A tyrosine, set on a helix among mostly small or aliphatic neighbours, is the most distinctive residue of the site examined here. It belongs to a DUF1844 domain-containing protein from a Planctomycetota bacterium, and the binder is a nanobody of 121 residues. All structures and binding effects described here come from computation, not from experiment.

Target sequence: MSDTVPPATFLNFLSGLASQALMQFGEIPSPITGERAVNPAYARYTVQLLEVLAQKTAGNRSPEEETYLMAMLTDLRSRLELLPPAERP

Starting nanobody: QVQLQESGGGLVQAGGSLRLSCAASGRDLSIDFVGWYRQAPGKERELVATITFFGYTSYADSVRGRFTIARDNAKNTVYLQMNSLNPEDTAVYYCNAWVLNAGESRIEEYWGQGTQVTVSS

The two are predicted to dock like this:
Amino acid sequence: MSDTVPPATFLNFLSGLASQALMQFGEIPSPITGERAVNPAYARYTVQLLEVLAQKTAGNRSPEEETYLMAMLTDLRSRLELLPPAERP
Amino acid sequence: QVQLQESGGGLVQAGGSLRLSCAASGRDLSIDFVGWYRQAPGKERELVATITFFGYTSYADSVRGRFTIARDNAKNTVYLQMNSLNPEDTAVYYCNAWVLNAGESRIEEYWGQGTQVTVSS
Repeated sequence: MSDTVPPATFLNFLSGLASQALMQFGEIPSPITGERAVNPAYARYTVQLLEVLAQKTAGNRSPEEETYLMAMLTDLRSRLELLPPAERP
Repeated sequence: QVQLQESGGGLVQAGGSLRLSCAASGRDLSIDFVGWYRQAPGKERELVATITFFGYTSYADSVRGRFTIARDNAKNTVYLQMNSLNPEDTAVYYCNAWVLNAGESRIEEYWGQGTQVTVSS
């Protein structure tokens, strides 16, 4: 039972990306280091990936998938607004 | 609306084993990330083990090799198998989950009520 793999669904895939974004926002500790760290560039990238998925799947989402994806993006976009601006060398 | 319920705690002799369960309930449940934390009296709550949605795990150094976290997504349940317990593992153990609340468009953190683990020497 400890090795049960979740079903391969669009919602499950989106959930995985949301977890990755939360980690990059510093909300969830890294599974590798056990530490929390904010990685602004990667957090922005992960949210952009979700936006690409939204664009590429437009018109081809169930009502549940639509609700979940839009709510997720709304939350993650608000977290992006709290990040410092990207630094330049 | 989401509820996390821990179970499986109790009194055990040093060297013994316990298996904790964290069962999640609620409508439109989506549990992306689950962690087990513990809090000993007079100490801050500390992270013990985590499991991601895809099953990637991590452990605090103090429990590595002795504890195993696993999930059963069909039952919305996460387990913490605790082996080779010692008195320093005595604490209230809490499960923690991050769940999307679609009605509020927020990814929210939830905590269970905790289950007591007591390891006697």

Numbering is sequential along each chain, not by an antibody scheme. Residues spelled out in full are the binder's, and three-letter names such as Tyr68 are the target's. Each design is made from, and compared with, the best so far, called the template.

## Design 1: positions 53, 58 and 105

The edits are phenylalanine 53 to tyrosine and serine 58 to arginine in CDR2, and serine 105 to isoleucine in CDR3. The original residues rest on Pro6 and Asn12, on Pro31, and on Ala71 and Thr74, respectively. Computed binding goes down sharply. Isoleucine keeps the serine's partners, but the pose shifts and the tyrosine and arginine only graze the target, so lost CDR2 packing may be responsible.

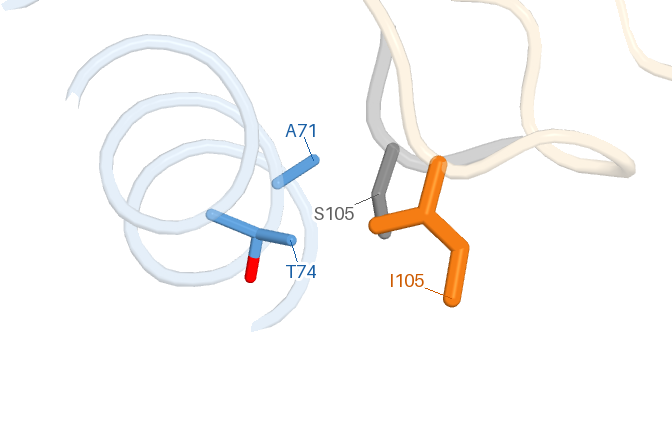
Serine 105 to isoleucine beside Ala71 and Thr74, with the old side chain gray, the new one orange and target residues blue. Each close-up shows one of several predicted models, with close polar atoms joined by dashes; a bond that most other predictions lack is treated as absent in the text.

## Design 2: positions 32, 102 and 105

In CDR1, aspartate 32, which touches Ser15 and hydrogen-bonds to Tyr68, changes to tyrosine. Alanine 102, brushing Thr67 and Ala71, changes to phenylalanine, and serine 105 to histidine. This is a much poorer predicted binder. No reliable pose emerges, so crowding by the new rings is only a guess.

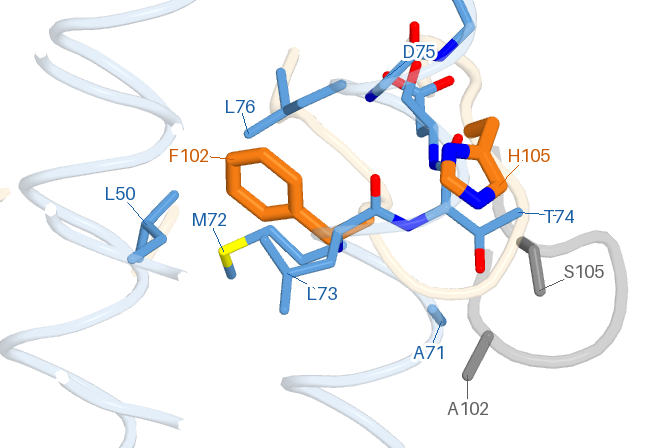
Serine 105 to histidine and alanine 102 to phenylalanine, laid onto the earlier pose near Ala71, Thr74 and Asp75.

## Design 3: positions 29, 50 and 54

Leucine 29 and threonine 50, neither in steady contact, change to tyrosine, as does phenylalanine 54, which lies on Phe13 and Gly16. The modelled interface improves, and this design becomes the template. Tyrosine 29 reaches Tyr68 and tyrosine 50 reaches Pro31, while tyrosine 54 meets Pro6 and Asn12 and hydrogen-bonds to the backbone of Asn12 and Phe13. The added contact probably helps, though no single edit can be credited.

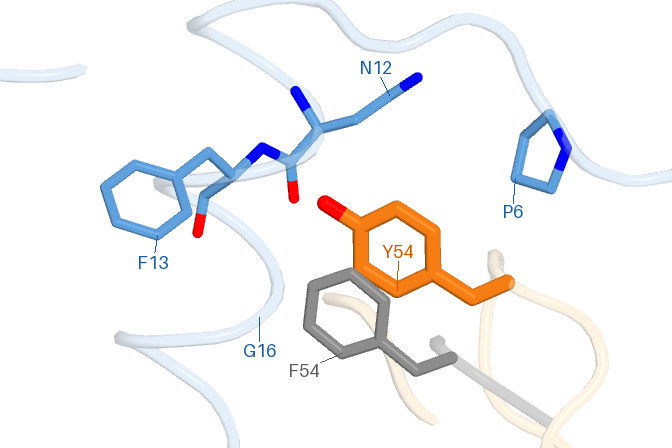
Phenylalanine 54 to tyrosine among Pro6, Asn12, Phe13 and Gly16.

## Design 4: positions 53, 55 and 105

Phenylalanine 53, on Pro6 and Asn12, changes to glutamate; glycine 55, without a steady partner, to serine; and serine 105, on Ala71 and Thr74, to asparagine. The combination is predicted to be harmful. Asparagine keeps those neighbours and serine 55 skims Pro6, but glutamate finds no lasting contact and the pose moves. Losing the ring at 53 is a plausible cause.

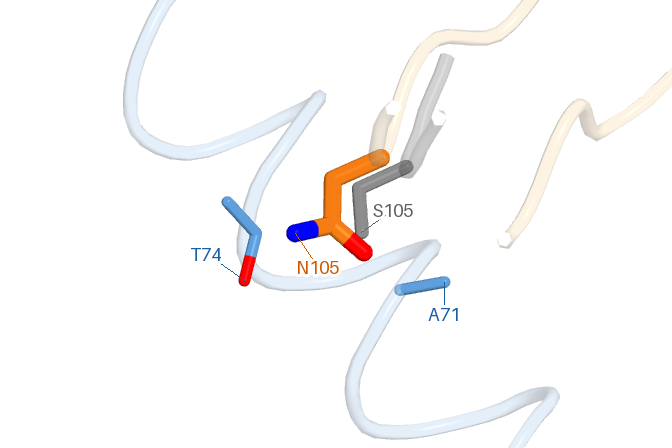
Serine 105 to asparagine beside Ala71 and Thr74.

## Design 5: positions 54, 98 and 107

Tyrosine 54, bonded to the backbone of Asn12 and Phe13, changes to glutamate. In CDR3, tryptophan 98, covering Leu22, Glu27 and Ile28, changes to lysine, and isoleucine 107, against Leu22, Asp75 and Leu76, to tyrosine. The design is predicted to bind worse. The pose shifts and glutamate lacks the tyrosine's bonds. Lysine leaves Leu22 and sits near the like-charged Arg36, while tyrosine 107 loses Leu76 and a backbone hydrogen bond to Arg79. The thinner hydrophobic packing of CDR3 probably matters.

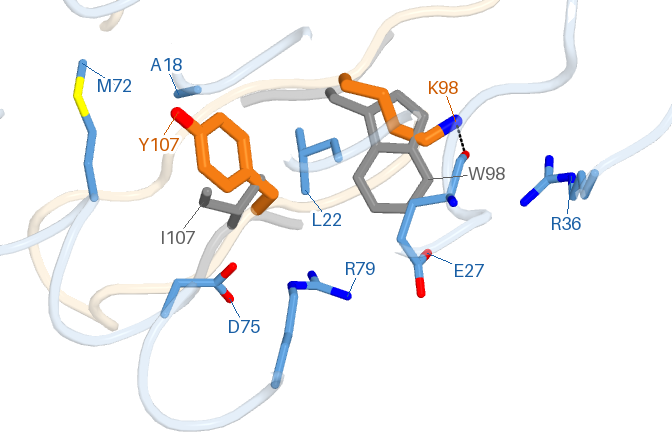
Isoleucine 107 to tyrosine and tryptophan 98 to lysine, with Leu22, Glu27, Arg36, Asp75 and Arg79.

## Design 6: position 32

The sole edit is aspartate 32 to leucine. In the template, the aspartate lies against Ser15 and Gly16, its backbone bonded to Ser15. Computed binding goes up, and the leucine is carried forward. It spreads across Ser15, Ala18, Ser19 and Leu22, and its backbone now bonds to Ser19. This uncharged helix face probably suits a hydrophobic side chain better than a carboxylate, which is costly to strip of water.

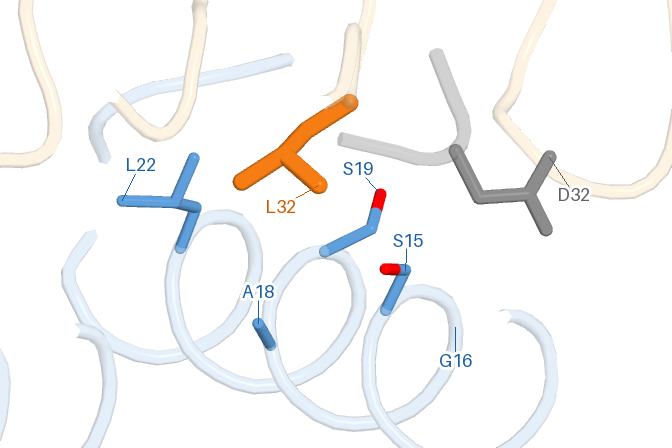
Aspartate 32 to leucine against Ser15, Ala18, Ser19 and Leu22.

## Design 7: positions 28, 50 and 53

Aspartate 28, at the edge of Tyr68, changes to histidine. Tyrosine 50, on Pro29 and bonded to the Ser30 backbone, changes to aspartate, and phenylalanine 53, now spanning Pro6, Asn12, Ser15 and Gly16, to histidine. Together the edits are predicted to be harmless, without displacing the template. Histidine 28 stays peripheral and aspartate 50 loses contact. Histidine 53 keeps most of the ring's packing and hydrogen-bonds to Asn12, which may offset that loss.

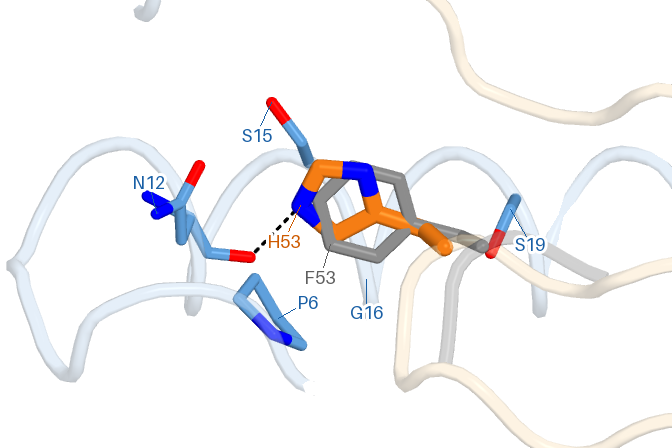
Phenylalanine 53 to histidine near Pro6, Asn12, Ser15 and Gly16.

## Design 8: position 98

The edit is tryptophan 98 to tyrosine, replacing the ring that covers Leu22, Glu27 and Ile28. Computed binding is essentially unchanged, and the template stays. Tyrosine covers the same residues and hydrogen-bonds to Glu27, while leucine 32 loses its packing on Ser19. Either aromatic ring appears adequate here.

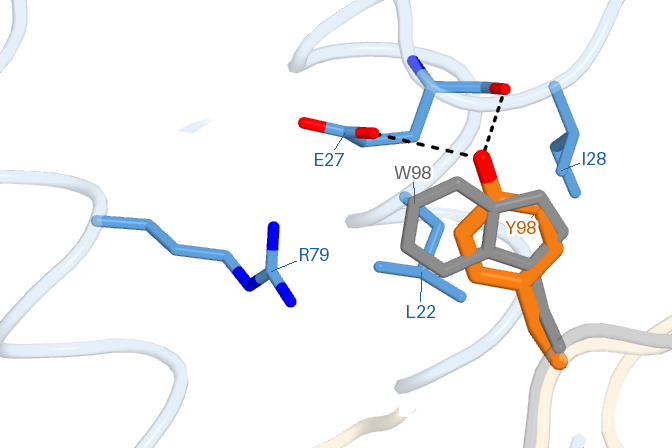
Tryptophan 98 to tyrosine beside Leu22, Glu27 and Ile28.

## Design 9: positions 29, 54 and 102

Tyrosine 29, whose backbone bonds to Tyr68, changes to arginine; tyrosine 54, now on Gly16, to histidine; and alanine 102, on Tyr68, to lysine. The modelled interface deteriorates. Histidine retains Gly16, lysine lies on Thr67 and Tyr68, and arginine trades the Tyr68 bond for a salt bridge with Glu64. Serine 30 and leucine 32 also lose contacts, suggesting that the bridge does not compensate for a disturbed CDR1.

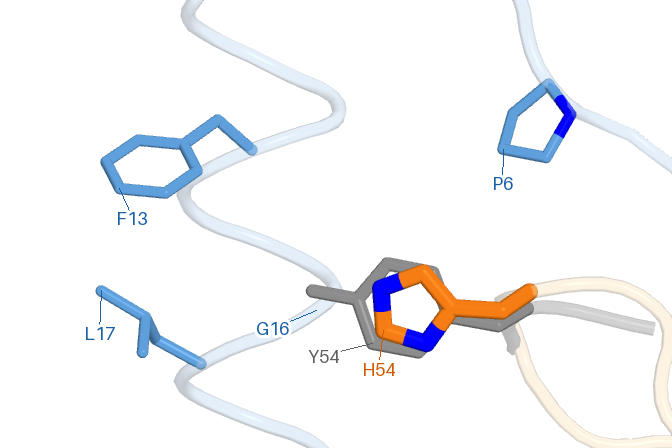
Tyrosine 54 to histidine near Pro6, Phe13 and Gly16.

## Design 10: positions 32, 53 and 55

Leucine 32, stretching from Ser15 to Leu22, changes to isoleucine; phenylalanine 53, between Pro6 and Gly16, to tyrosine; and glycine 55, skimming Thr4, to leucine. The result is a poorer predicted binder. Leucine 55 gains Val5 and Pro6, but tyrosine loses Pro6 and Gly16, and isoleucine keeps only Ala18 and Ser19. Branching nearer the backbone may keep it from reaching Leu22.

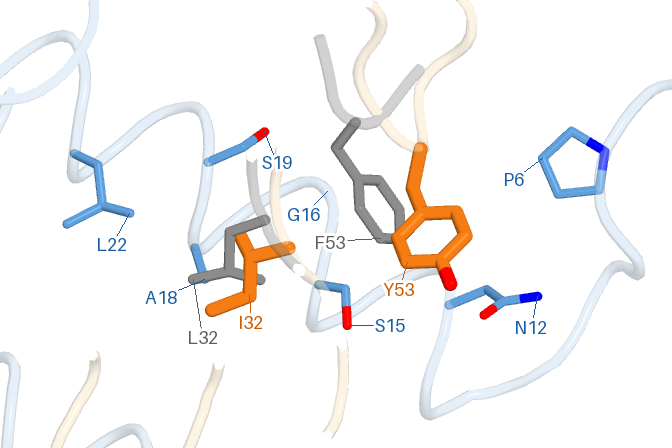
Phenylalanine 53 to tyrosine and leucine 32 to isoleucine along the helix from Asn12 to Leu22.

## Design 11: positions 53, 100 and 106

Here the edits are phenylalanine 53 to tryptophan, leucine 100 to valine and arginine 106 to tyrosine. The leucine sits among Tyr68, Ala71 and Met72, and the arginine brushes Asp75. The design is predicted to bind far worse. Tyrosine settles on Asp75 and tryptophan bonds to Asn12, but tryptophan gives up Pro6 and Gly16, valine misses Ala71, and leucine 32 slips off Ser19 and Leu22. Poorer fit on both helices is the likely cost.

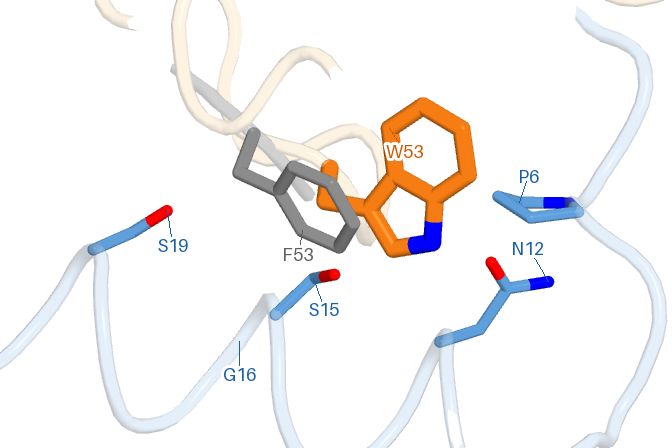
Phenylalanine 53 to tryptophan near Pro6, Asn12, Ser15 and Gly16.

## Design 12: positions 54, 56 and 108

Tyrosine 54, on Gly16, changes to glutamate; tyrosine 56, grazing Pro31, to aspartate; and glutamate 108, without steady contact, to glycine. The set is predicted to be helpful and yields the new template. Both new acids touch the target only lightly and the glycine has no steady partner, so the contacts do not explain the gain.

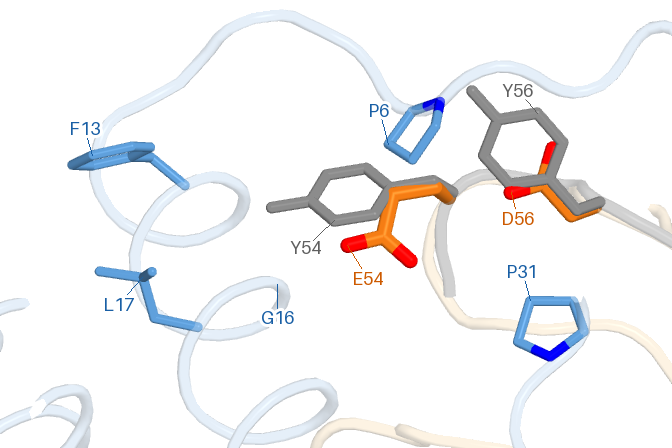
Tyrosine 54 to glutamate and tyrosine 56 to aspartate, with Pro6, Gly16 and Pro31.

## Design 13: positions 50, 51 and 107

Tyrosine 50, on Pro29 and Pro31, changes to aspartate; isoleucine 51, with no steady partner, to valine; and isoleucine 107, on Leu22, Asp75 and Leu76, to phenylalanine. Computed binding goes down. Neither aspartate nor valine holds a contact. Phenylalanine adds Ala18 and Met72 but loses the Arg79 bond, and leucine 32 leaves Ala18 and Leu22. Since design 7 tolerates aspartate 50, competition between the ring and leucine 32 is a reasonable suspect.

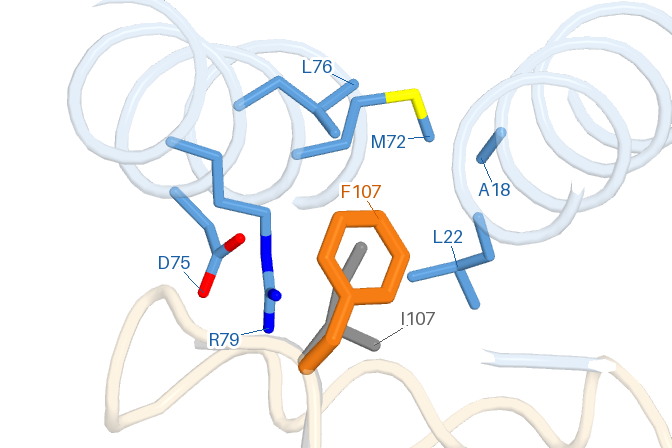
Isoleucine 107 to phenylalanine among Ala18, Leu22, Met72, Asp75, Leu76 and Arg79.

## Design 14: positions 32, 50 and 98

Leucine 32 and tryptophan 98, which both touch Leu22, change to histidine and lysine respectively, and tyrosine 50, on the proline loop, changes to methionine. These edits are predicted to be harmful. Methionine keeps the prolines, histidine bonds to Ser15 and Ser19, and lysine forms a salt bridge with Glu27, though close to Arg36. Neither histidine nor lysine reaches Leu22, and polar contacts seem a poor exchange for covering it.

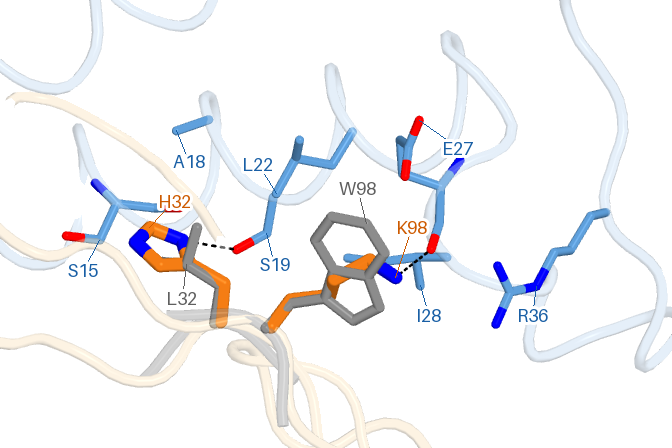
Leucine 32 to histidine and tryptophan 98 to lysine, with Ser15, Ser19, Leu22, Glu27 and Arg36.

## Design 15: positions 28, 105 and 107

Aspartate 28, beside Tyr68, changes to glutamate; serine 105, on Ala71 and Thr74, to leucine; and isoleucine 107, reaching Leu76 and Arg79, to glutamine. The modelled interface deteriorates severely. Glutamate remains marginal, and leucine swaps Thr74 for Met70. Glutamine bonds to Asp75 but loses Leu76 and Arg79, probably a poor use of a partly hydrophobic cleft.

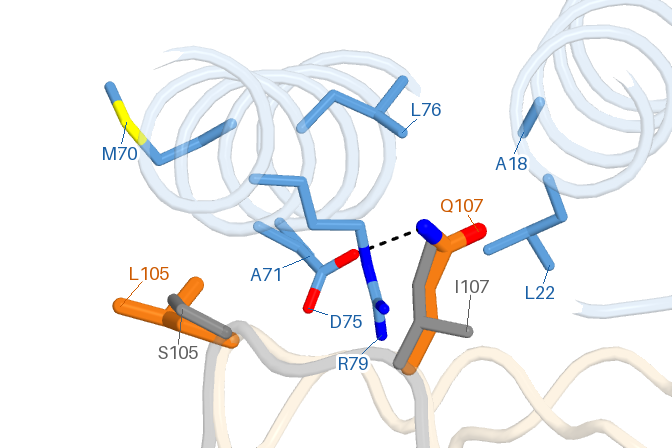
Isoleucine 107 to glutamine and serine 105 to leucine near Leu22, Met70, Ala71, Asp75 and Leu76.

## Design 16: positions 50, 105 and 106

Tyrosine 50, on Pro29 and Pro31, changes to tryptophan; serine 105, on Ala71 and Thr74, to alanine; and arginine 106, brushing Asp75, to asparagine. The design is predicted to bind about as well as the template, which is retained. Tryptophan lies on Pro29 and Gly34, asparagine stays peripheral, and alanine keeps the serine's partners, suggesting that the hydroxyl is dispensable.

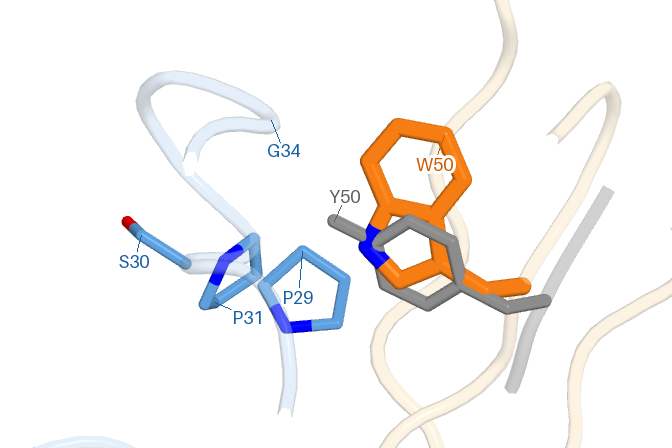
Tyrosine 50 to tryptophan beside Pro29, Ser30, Pro31 and Gly34.

## Design 17: positions 33, 51 and 53

Phenylalanine 33, on Ile28 and Pro29, changes to tryptophan. Isoleucine 51, without steady contact, and phenylalanine 53, spanning Pro6 to Gly16, both change to tyrosine. This is a poorer predicted binder. Tryptophan keeps only Ile28, tyrosine 51 skims Asp3 and Thr4, and tyrosine 53 moves to Ser19, Gln20 and Met23. Vacating the patch around Gly16 may be costly.

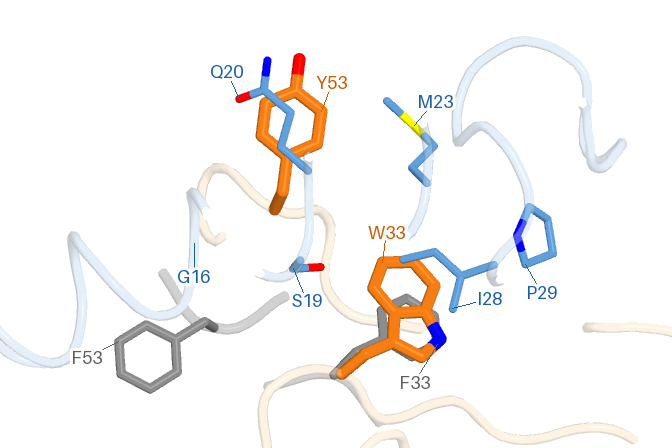
Phenylalanine 53 to tyrosine and phenylalanine 33 to tryptophan, with the old binder laid onto the new pose near Ser19, Met23 and Ile28.

## Design 18: positions 51, 53 and 98

The edits are isoleucine 51 to tryptophan, phenylalanine 53 to asparagine and tryptophan 98 to threonine. The isoleucine has no steady partner, whereas the old rings cover the Gly16 patch and Leu22, Glu27 and Ile28. Computed binding falls steeply. Tryptophan 51 reaches Thr4 and asparagine bonds to Ser15 and Ser19, but threonine retains only Ile28, and leucine 32 leaves Ala18 and Leu22. Removing both rings probably sacrifices too much packing.

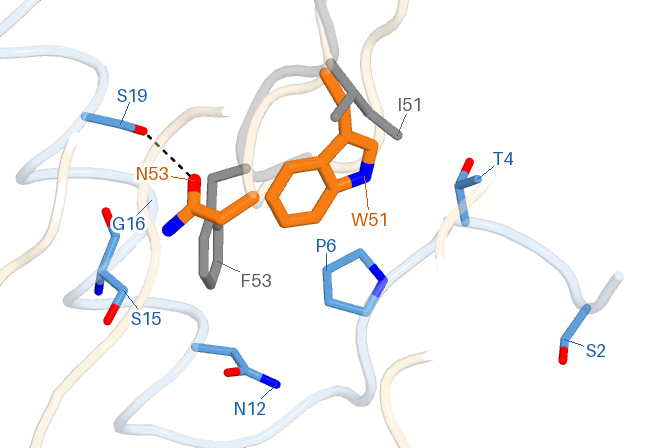
Phenylalanine 53 to asparagine and isoleucine 51 to tryptophan near Thr4, Ser15, Gly16 and Ser19.

## What the target asks of a binder

Design 12 is the best overall, with a confidently modelled interface and far better predicted binding than the start. It carries tyrosine 29, leucine 32, tyrosine 50, glutamate 54, aspartate 56 and glycine 108.

Its sequence: QVQLQESGGGLVQAGGSLRLSCAASGRDYSILFVGWYRQAPGKERELVAYITFEGDTSYADSVRGRFTIARDNAKNTVYLQMNSLNPEDTAVYYCNAWVLNAGESRIGEYWGQGTQVTVSS

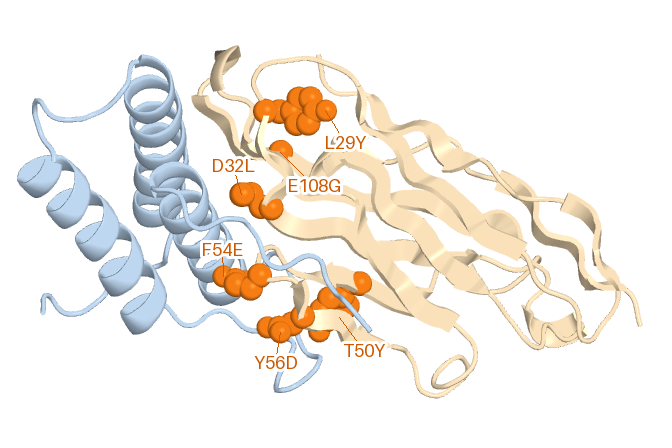
The final complex, with the target pale blue, the binder pale orange and side chains that differ from the start as orange spheres.

The predictions favor hydrophobic cover around Leu22: leucine at 32, the only gain traced to a single edit, tryptophan or tyrosine at 98, and isoleucine at 107, whose backbone bonds to Asp75 and Arg79. Around Tyr68 and Ala71 they favor tyrosine 29, leucine 100 and a small serine or alanine at 105. Phenylalanine 33 and an aromatic residue at 50 cover the loop from Ile28 to Pro31, though 50 appears more forgiving. Position 53 suits phenylalanine, or perhaps histidine, over Asn12 and Gly16, while 54 needs no ring.

On evidence mostly from combined edits, the predictions disfavor tyrosine or tryptophan at 53, larger residues at 105, lysine or threonine at 98, and rings or glutamine at 107. Above all, they argue against giving up packing on Leu22 for an extra hydrogen bond or salt bridge.